# Substitutions in an antibody Fv against a Chelatococcus DNA transformation protein

Target, from a Chelatococcus DNA transformation protein: MRDADDIAELFAPFRPVGIRRMFGGLGIYAEGKMFALAVDGEVYLKTDAAFAEALGHLGSRPFAYARKDGRVVTLSYWLLPDAAYDEPDMLADLSARALSIAGARP

Starting antibody Fv: VH: EVQLVESGPGLVQPSQSLSITCTVSGFPVKDRSIHWVRQSPGKGLEWLGVILRFDKTRYNAAFISRLSITKDNSKSQVFFKMNSLQPNDTAVYYCDRSREGSDGLDYWGQGTLVTVSA VL: DVLMTQSPLSLPVSLGDQASISCRSSQTLVSYYGGSRLEWYLQKPGQSPKLLIYKASNRAYGVPDRFSGSGSGTDFTLKISRVEAEDLGVYYCFQNLFTPPTFGGGTKLEIK

Co-folded model of the target and the binder:
């Protein structure tokens, strides 16, 4: 399970993060921008097309959910690679890239 | 002093389950990844799986249907369970600590021999 | 799975000789951040393997500087500049980039 204390500890190599409840999960913030989210015990990072492709090569996948009408919605958030749980420098660098993307354009 | 010690059953009958306990000391088990590796004459060294920080697990696909790794941080123990053993699962089983940054398996237990009857 | 091929299978030496052990991977081991996720282990008789080298060329704590690792991508070498009796045993290379991480078949370093 991912609670706020676990999320804060996970992201400590990157920086202190803000955590807010939202949409069936937790939003993870730095500099007032949501750069990651946590749903059902999994953490996802904000992406653009290039970052998504890079994360795909690390075994990541996009966050997706089904709407009431059965349509699947895919967000531009991709699964944090399992290797990042063990590699603080990787965690920090991927998070920094996600934050930069989150800040680039509303 | 960092130490890992495997405790297992020794002899297992075919089709039965294997349970091994890895007891660690010298570090908080919650802070490091614990890997499982086995060594057999027929297949050499094989990586089986890992339990990461925050109880995240990763398994070798060849074993994922019958392998479960869990831990108890308060007891400094990691638990390895593998179902449906066959004679070719006979091996020495190790638990190993990962260095920070996934920079190698820096401490290994002595290993525990598990023999599956033919 | 990534295949790790070691050569030679057996390497007879005299004490004081230089020894060289090769490891090749079936896929490049260069990680997302550069560098190669290749490790070397020594298993002495009756003992568990012990970490010697990580990321292809970095010596682990307490490993003497007569051990050196080199190579990148798919081809890697472990060298021992002056073999001592305590260096005898089986050497394994290990990739830790792809799941499952995989070991080579081993190279036995032994006295002529």
């Amino acid at each position: 399970m991912r609670d706020a204390d676990d999320i804060a500890e996970l992201f400590a190599p990157f920086r202190p993060v803000g955590i807010r409840r939202m949409f069936g999960g937790l939003g993870i913030y730095a500099e007032g921008k949501m750069f990651a989210l946590a749903v059902d015990g999994e953490v996802y990072l904000k992406t653009d097309a290039a970052f998504a492709e890079a994360l795909g090569h690390l075994g990541s996948r996009p966050f997706a959910y089904a709407r009431k009408d059965g349509r699947v919605v895919t967000l531009s958030y991709w699964l944090l690679p399992d290797a990042a749980y063990d590699e603080p420098d990787m965690l920090a660098d991927l998070s920094a890239r996600a934050l930069s993307i989150a800040g680039a354009r509303p | 002093e960092v130490q890992l010690v495997e405790s297992g059953p020794g002899l297992v009958q075919p089709s039965q389950s294997l349970s091994i306990t890895c007891t660690v000391s010298g570090f908080p088990v919650k802070d490091r990844s614990i890997h499982w590796v086995r060594q057999s004459p027929g297949k050499g060294l094989e990586w089986l799986g890992v339990i990461l920080r925050f109880d995240k697990t990763r398994y070798n696909a060849a074993f994922i249907s019958r392998l479960s790794i869990t831990k108890d941080n308060s007891k400094s123990q990691v638990f390895f369970k593998m179902n449906s053993l066959q004679p070719n699962d006979t091996a020495v089983y190790y638990c190993d600590r990962s260095r920070e940054g996934s920079d190698g398996l820096d401490y290994w237990g002595q290993g525990t021999l598990v023999t599956v009857s033919a | 799975d990534v295949l790790m091929t070691q050569s030679p299978l057996s390497l007879p030496v005299s004490l004081g000789d230089q020894a060289s052990i090769s490891c090749r991977s079936s896929q490049t081991l260069v990680s997302y951040y550069g560098g190669s996720r290749l490790e070397w282990y020594l298993q002495k008789p009756g003992q568990s393997p012990k970490l010697l080298i990580y990321k292809a060329s970095n010596r682990a704590y307490g490993v003497p500087d007569r051990f050196s690792g080199s190579g990148s991508g798919t081809d890697f070498t472990l060298k021992i500049s002056r073999v001592e009796a305590e260096d005898l045993g089986v050497y394994y290379c290990f990739q830790n980039l792809f799941t499952p991480p995989t070991f080579g078949g081993g190279t036995k370093l032994e006295i002529k």

The target site is mostly helical and strongly acidic, with Asp6, Glu9, Glu42, Asp82, Asp86, Glu87 and Asp93 among its carboxylates. Leu10, Ala54, Leu58, Tyr85 and Met90 offer nonpolar surface.

Binder residues are marked HC (heavy chain) or LC (light chain); unmarked residues belong to the target. Numbering runs sequentially along each chain. All structures and outcomes here come from computation, and none is a measurement.

## Step 1

Is HC Arg53Phe favourable or unfavourable for binding?

Result: Strongly unfavourable, by prediction. HC Arg53, in CDR-H2, forms a salt bridge with Glu9, which an uncharged ring cannot do. The variant cannot be placed reliably on the target, so that explanation is an inference. The starting design stays.

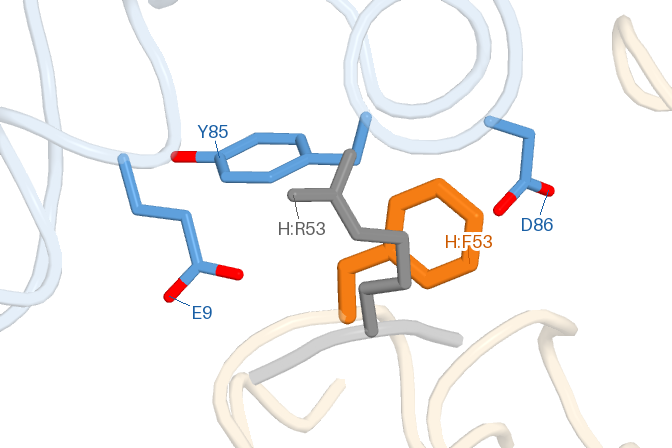
HC Arg53Phe, with the old side chain gray, the new one orange, and target Glu9, Tyr85 and Asp86 blue. Only one of the repeated predictions is pictured each time, with dashes for its possible hydrogen bonds; the discussion ignores those that don't recur across predictions.

## Step 2

How does LC Tyr32Phe stack up against the best design so far?

Result: Roughly level in predicted binding, and not kept. This CDR-L1 ring still lies against Ala54 and Leu58 but loses its hydrogen bond to Arg97, suggesting that the hydroxyl adds little.

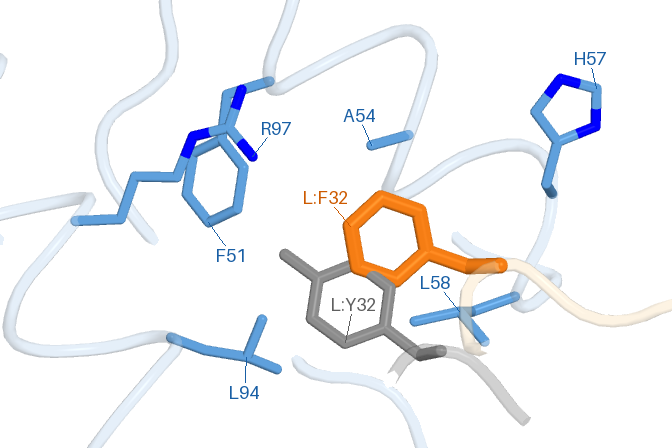
LC Tyr32Phe beside target Ala54, Leu58 and Arg97.

## Step 3

True or false: HC Ser102Arg/LC Tyr33Lys weakens binding.

Result: False; predicted binding barely shifts, and the pair is dropped. In CDR-H3, HC Arg102 adds a salt bridge to the existing Glu87 contact and reaches Ala83 and Asp86. In CDR-L1, LC Lys33 pairs with Asp93 but gives up the tyrosine's packing and its hydrogen bond to the Met90 backbone. Gains and losses may cancel.

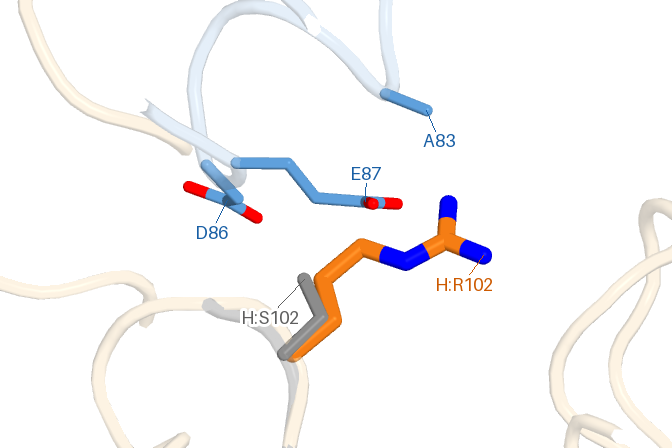
HC Ser102Arg near target Ala83, Asp86 and Glu87.

## Step 4

Is the HC Asp31Asn variant worse at binding than the best design so far?

Result: No, it is predicted to be equivalent and is not adopted. The amide removes a CDR-H1 negative charge near Glu9 and makes no lasting contact, while LC Tyr33 loses its hydrogen bond to Met90. Any repulsion relieved seems minor.

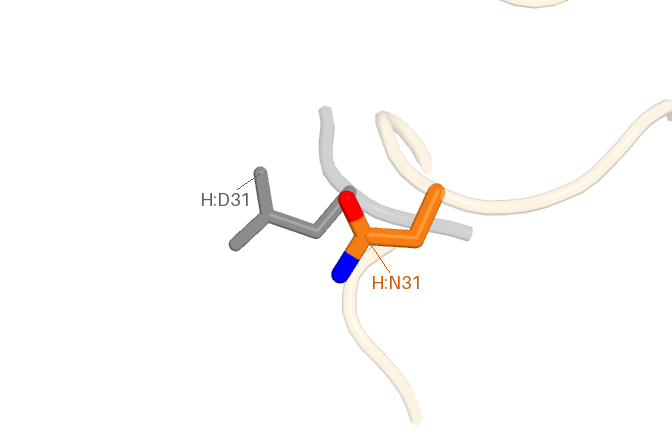
HC Asp31Asn, with no target residue near enough to draw.

## Step 5

Does HC Pro28Ser/HC Asp31Gly hurt binding?

Result: No, computed binding is essentially unchanged. In CDR-H1, neither proline nor serine at HC position 28 engages the target, and removing the charge near Glu9 again brings no evident benefit. The starting design remains.

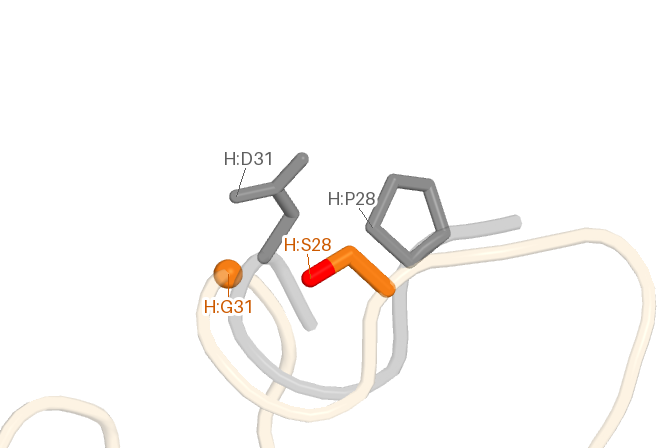
HC Pro28Ser/HC Asp31Gly, with no target residue within drawing range.

## Step 6

Is HC Gly101Ala/LC Arg37Val favourable or unfavourable?

Result: Neither; it looks neutral in the model and is set aside. In CDR-H3, HC Ala101 trades a backbone hydrogen bond with Asp86 for one with Glu87 and touches Ala83. In CDR-L1, LC Val37 loses the salt bridge to Glu87. New contacts from HC Glu100 and HC Ser102 to that glutamate may compensate.

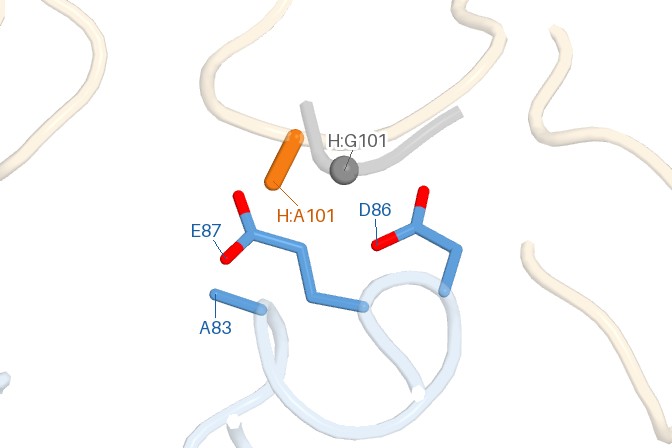
HC Gly101Ala near target Ala83, Asp86 and Glu87, with the old binder overlaid on the new pose.

## Step 7

How does HC Lys56Ile compare with the best design so far?

Result: Ahead of it in predicted binding, and carried forward. HC Lys56, in CDR-H2, forms salt bridges with Glu42 and Asp82 and rests on Tyr85; isoleucine keeps only the Tyr85 contact. Meanwhile HC Arg58 gains a salt bridge to Glu42 and HC Asp55 one to Arg2, although LC Tyr33 loses its hydrogen bond to Met90. A plausible reading is that a hydrophobic side chain suits the Tyr85 ring while a neighbour takes over the charge pairing.

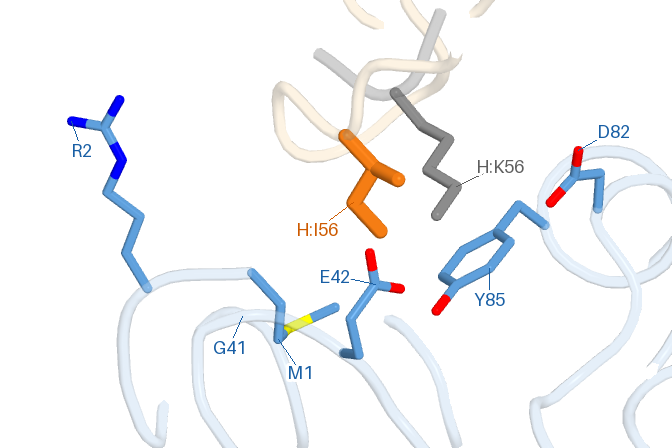
HC Lys56Ile among target Arg2, Glu42, Asp82 and Tyr85.

## Step 8

True or false: HC Arg53Gln/HC Phe54Leu makes a weaker binder.

Result: True, it is predicted to be far weaker and is discarded. Beforehand, HC Arg53 pairs with Glu9 and hydrogen-bonds to the Tyr85 backbone, while HC Phe54 nestles among Met1, Asp6, Glu9, Leu10 and Tyr85. Losing the charge, the ring or both could be responsible; the variant has no dependable modelled placement to inspect.

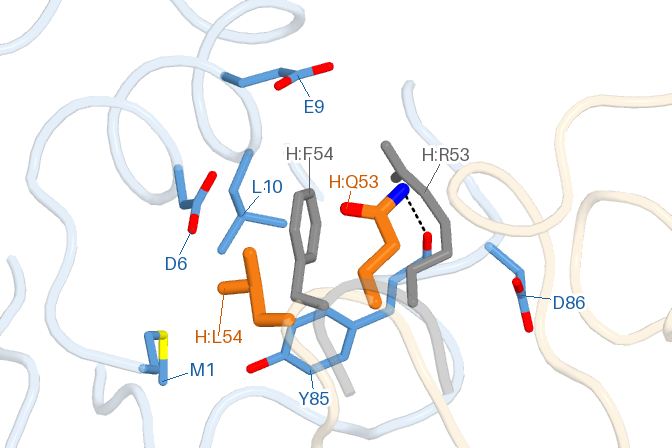
HC Arg53Gln/HC Phe54Leu with target Met1, Asp6, Glu9, Leu10 and Tyr85.

## Step 9

Is HC Arg58Ser/LC Val30Asn worse at binding than the best design so far?

Result: Yes, it is predicted to be worse and is not kept. In CDR-H2, HC Arg58 bridges both Glu42 and Asp82, whereas serine manages only a hydrogen bond to Asp82. The HC Asp55 link to Arg2 also goes. LC position 30 makes no stable contact either way, so the lost arginine is the likelier cause, though it is not tested alone.

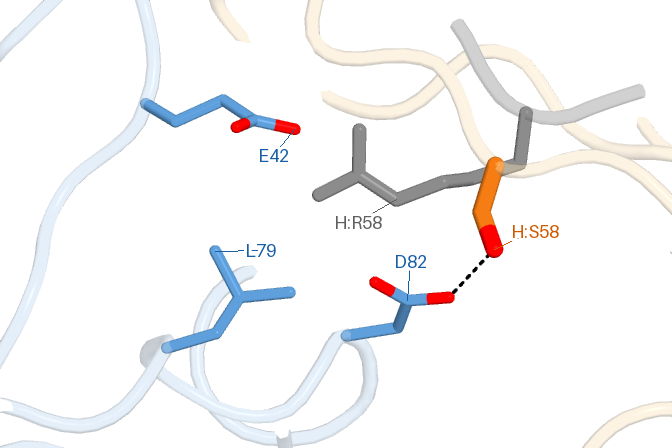
HC Arg58Ser facing target Glu42, Leu79 and Asp82.

## Step 10

Does HC Asp55Gly/HC Glu100Gly hurt binding?

Result: No, predicted binding hardly moves, and the pair is left behind. HC Gly55 forfeits the CDR-H2 salt bridge to Arg2, and HC position 100 only grazes the target before and after. Backbone hydrogen bonds to Met1 and Asp86 disappear while HC Ser102 gains bonds to Glu87. The Arg2 bridge appears dispensable.

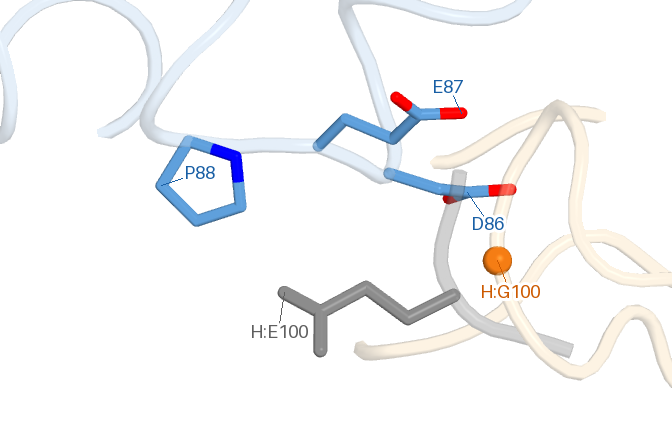
HC Glu100Gly near target Asp86, Glu87 and Pro88.

## Step 11

Is HC Phe54Asn/LC Ser31Asn favourable or unfavourable?

Result: Very unfavourable in the prediction, and rejected. HC Asn54 hydrogen-bonds to Tyr85 and the Gly41 backbone but abandons the ring's contacts with Met1, Asp6, Glu9 and Leu10. HC Arg53 loses its Glu9 salt bridge too. LC Asn31, in CDR-L1, gains contact with Leu58, so the small polar replacement for the ring is the more probable cause.

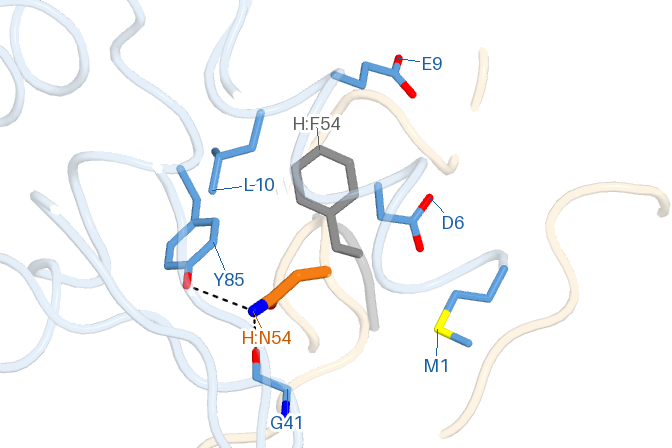
HC Phe54Asn among target Met1, Glu9, Leu10, Gly41 and Tyr85.

## Step 12

How does HC Glu100Arg/LC Phe98Leu stack up against the best design so far?

Result: Ahead in computed binding, so both substitutions join HC Lys56Ile. Where glutamate only brushes Asp86 and Pro88, HC Arg100 lies against Glu87, and HC Ser102 gains a backbone hydrogen bond there. LC Leu98, in CDR-L3, skims Gly56 and Gly59, where phenylalanine has no lasting contact. Reversing the charge may suit this acidic patch, but no new salt bridge appears and neither substitution can be credited alone.

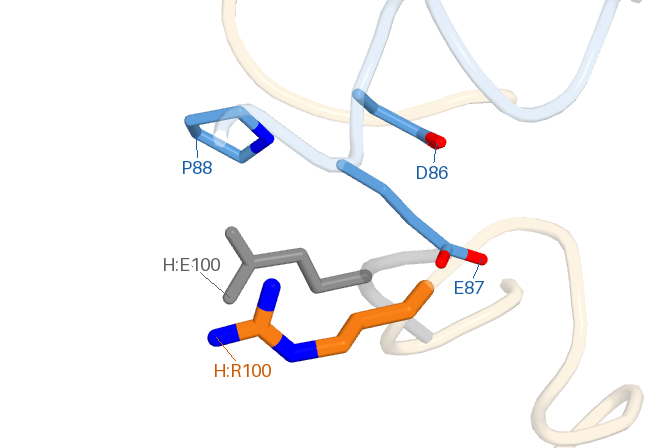
HC Glu100Arg beside target Asp86, Glu87 and Pro88.

## Step 13

True or false: HC Ile56Leu/HC Gly101Lys weakens binding.

Result: False; modelled binding is about the same, and neither is retained. HC Leu56 lets go of Met1 but still covers Tyr85, consistent with either aliphatic side chain serving. HC Lys101 loses the glycine's backbone hydrogen bonds to Asp86 and Glu87, perhaps offset by salt bridges from HC Lys30 to Glu9 and LC Arg37 to Glu87.

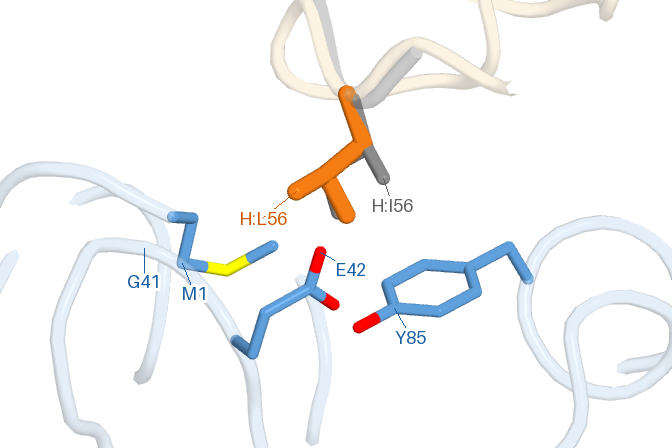
HC Ile56Leu with target Met1, Gly41, Glu42 and Tyr85.

## Step 14

Is the HC Arg53His variant worse at binding than the best design so far?

Result: Yes, far worse by prediction, and it is dropped. Histidine, shorter and mostly uncharged, loses the Glu9 salt bridge and the Tyr85 backbone hydrogen bond, scarcely reaching Tyr85 and Asp86. CDR-H3 hydrogen bonds to Asp86 and Glu87 also vanish, suggesting that the arginine steadies the wider interface.

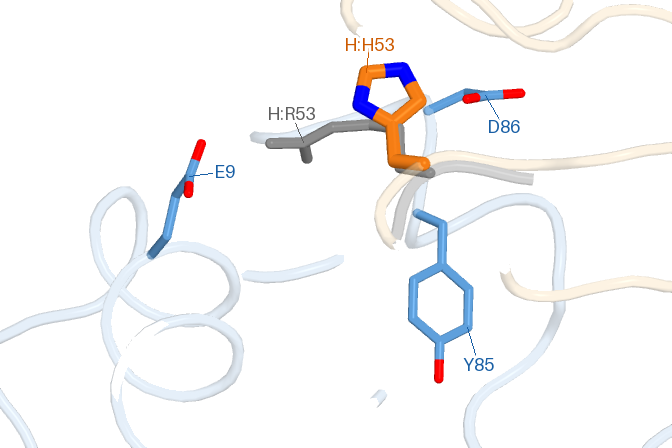
HC Arg53His near target Glu9, Tyr85 and Asp86.

## Step 15

Does LC Tyr32Ile hurt binding?

Result: No, expected binding is essentially unchanged, and tyrosine stays. Isoleucine keeps the contacts with Ala54 and Leu58 without the Arg97 hydrogen bond. LC Tyr33 also loses a bond to Asp93, and LC Leu97 its contact with Leu58. Nonpolar bulk seems sufficient here, even without a ring.

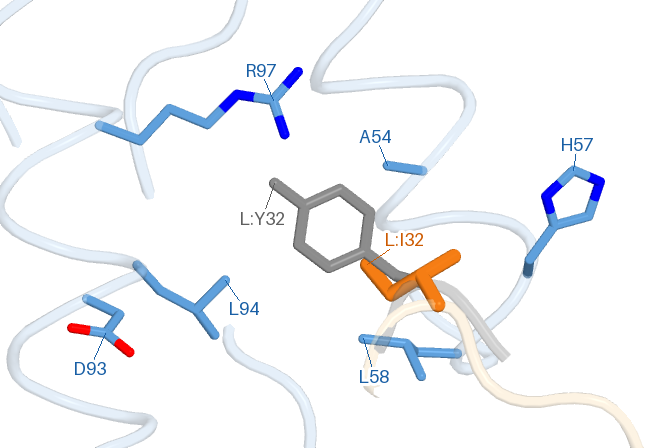
LC Tyr32Ile beside target Ala54, Leu58, Asp93 and Arg97.

## Step 16

Is HC Phe54Val favourable or unfavourable?

Result: Sharply unfavourable for predicted binding, so phenylalanine stays. Valine touches only Glu9, leaving Met1, Asp6, Leu10 and Tyr85, and the salt bridge from HC Arg53 to Glu9 breaks. Hydrophobicity alone seems insufficient: the large ring probably both fills this space and positions its neighbour.

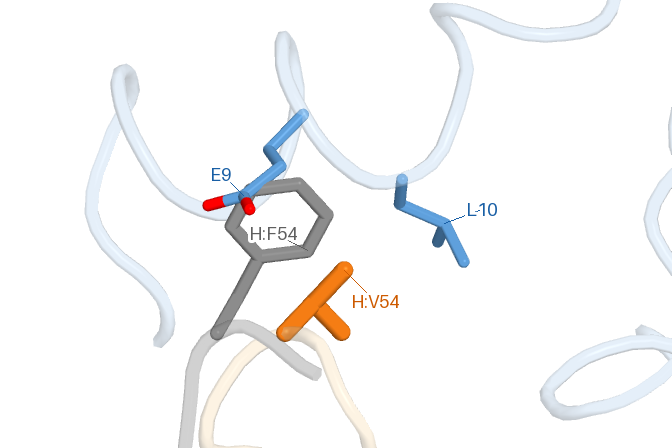
HC Phe54Val near target Glu9 and Leu10, with the old binder overlaid on the new pose.

## Step 17

How does HC Asp103Gly compare with the best design so far?

Result: Ahead of it in predicted binding, and kept. The CDR-H3 aspartate has no stable contact, and glycine only just reaches Glu87. Elsewhere, HC Lys30 pairs with Glu9 and HC Ser98 hydrogen-bonds to Asp86, while some other contacts with Asp86 and Glu87 lapse. Removing a negative charge near an acidic surface, or freeing the loop, may help; the contacts do not settle why.

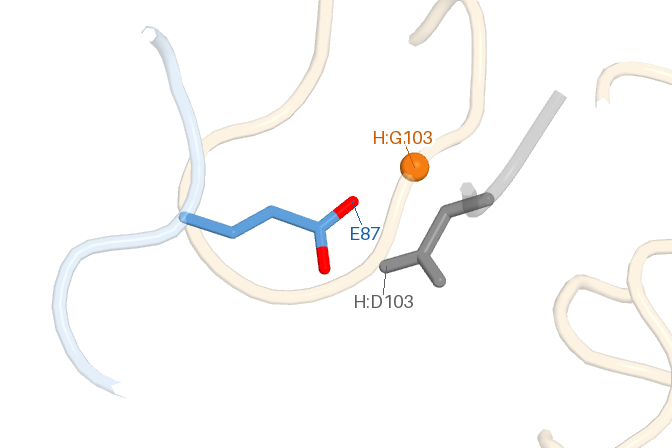
HC Asp103Gly near target Glu87.

## What this target wants from a binder

The best design overall carries HC Lys56Ile/HC Glu100Arg/HC Asp103Gly/LC Phe98Leu. It is predicted to bind far better than the start, with a confidently modelled interface.

Final sequence: VH: EVQLVESGPGLVQPSQSLSITCTVSGFPVKDRSIHWVRQSPGKGLEWLGVILRFDITRYNAAFISRLSITKDNSKSQVFFKMNSLQPNDTAVYYCDRSRRGSGGLDYWGQGTLVTVSA VL: DVLMTQSPLSLPVSLGDQASISCRSSQTLVSYYGGSRLEWYLQKPGQSPKLLIYKASNRAYGVPDRFSGSGSGTDFTLKISRVEAEDLGVYYCFQNLLTPPTFGGGTKLEIK

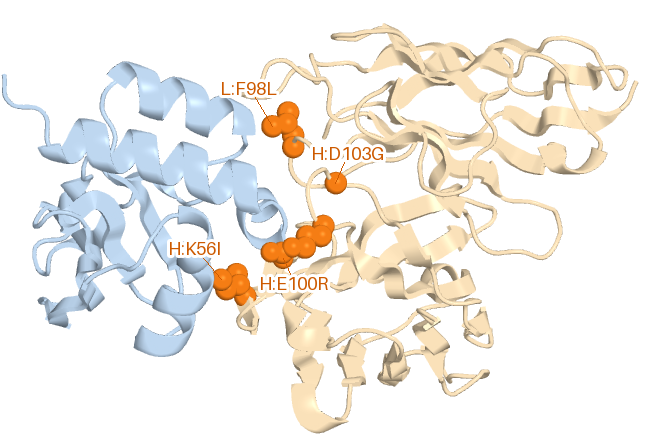
The final complex, target pale blue and binder pale orange, with side chains that differ from the start as orange spheres.

The predictions favour an interface anchored by CDR-H2: arginine at HC 53 to reach Glu9, and a large aromatic ring at HC 54 between Leu10 and Tyr85. They also favour an aliphatic residue at HC 56 against Tyr85 and, probably, arginine at HC 58 to span Glu42 and Asp82.

Near Asp86 and Glu87, they favour a less acidic CDR-H3, with glycine at HC 103 and arginine at HC 100, the latter tested only alongside LC Leu98. At LC 32, tyrosine, phenylalanine and isoleucine all serve against Ala54 and Leu58.

The changes to avoid are those that replace HC Arg53 or shrink HC Phe54, since every such variant is predicted to bind far worse. Nor is a more positive binder automatically favoured on this acidic site: several steps that add a basic residue or remove an acidic one leave predicted binding level.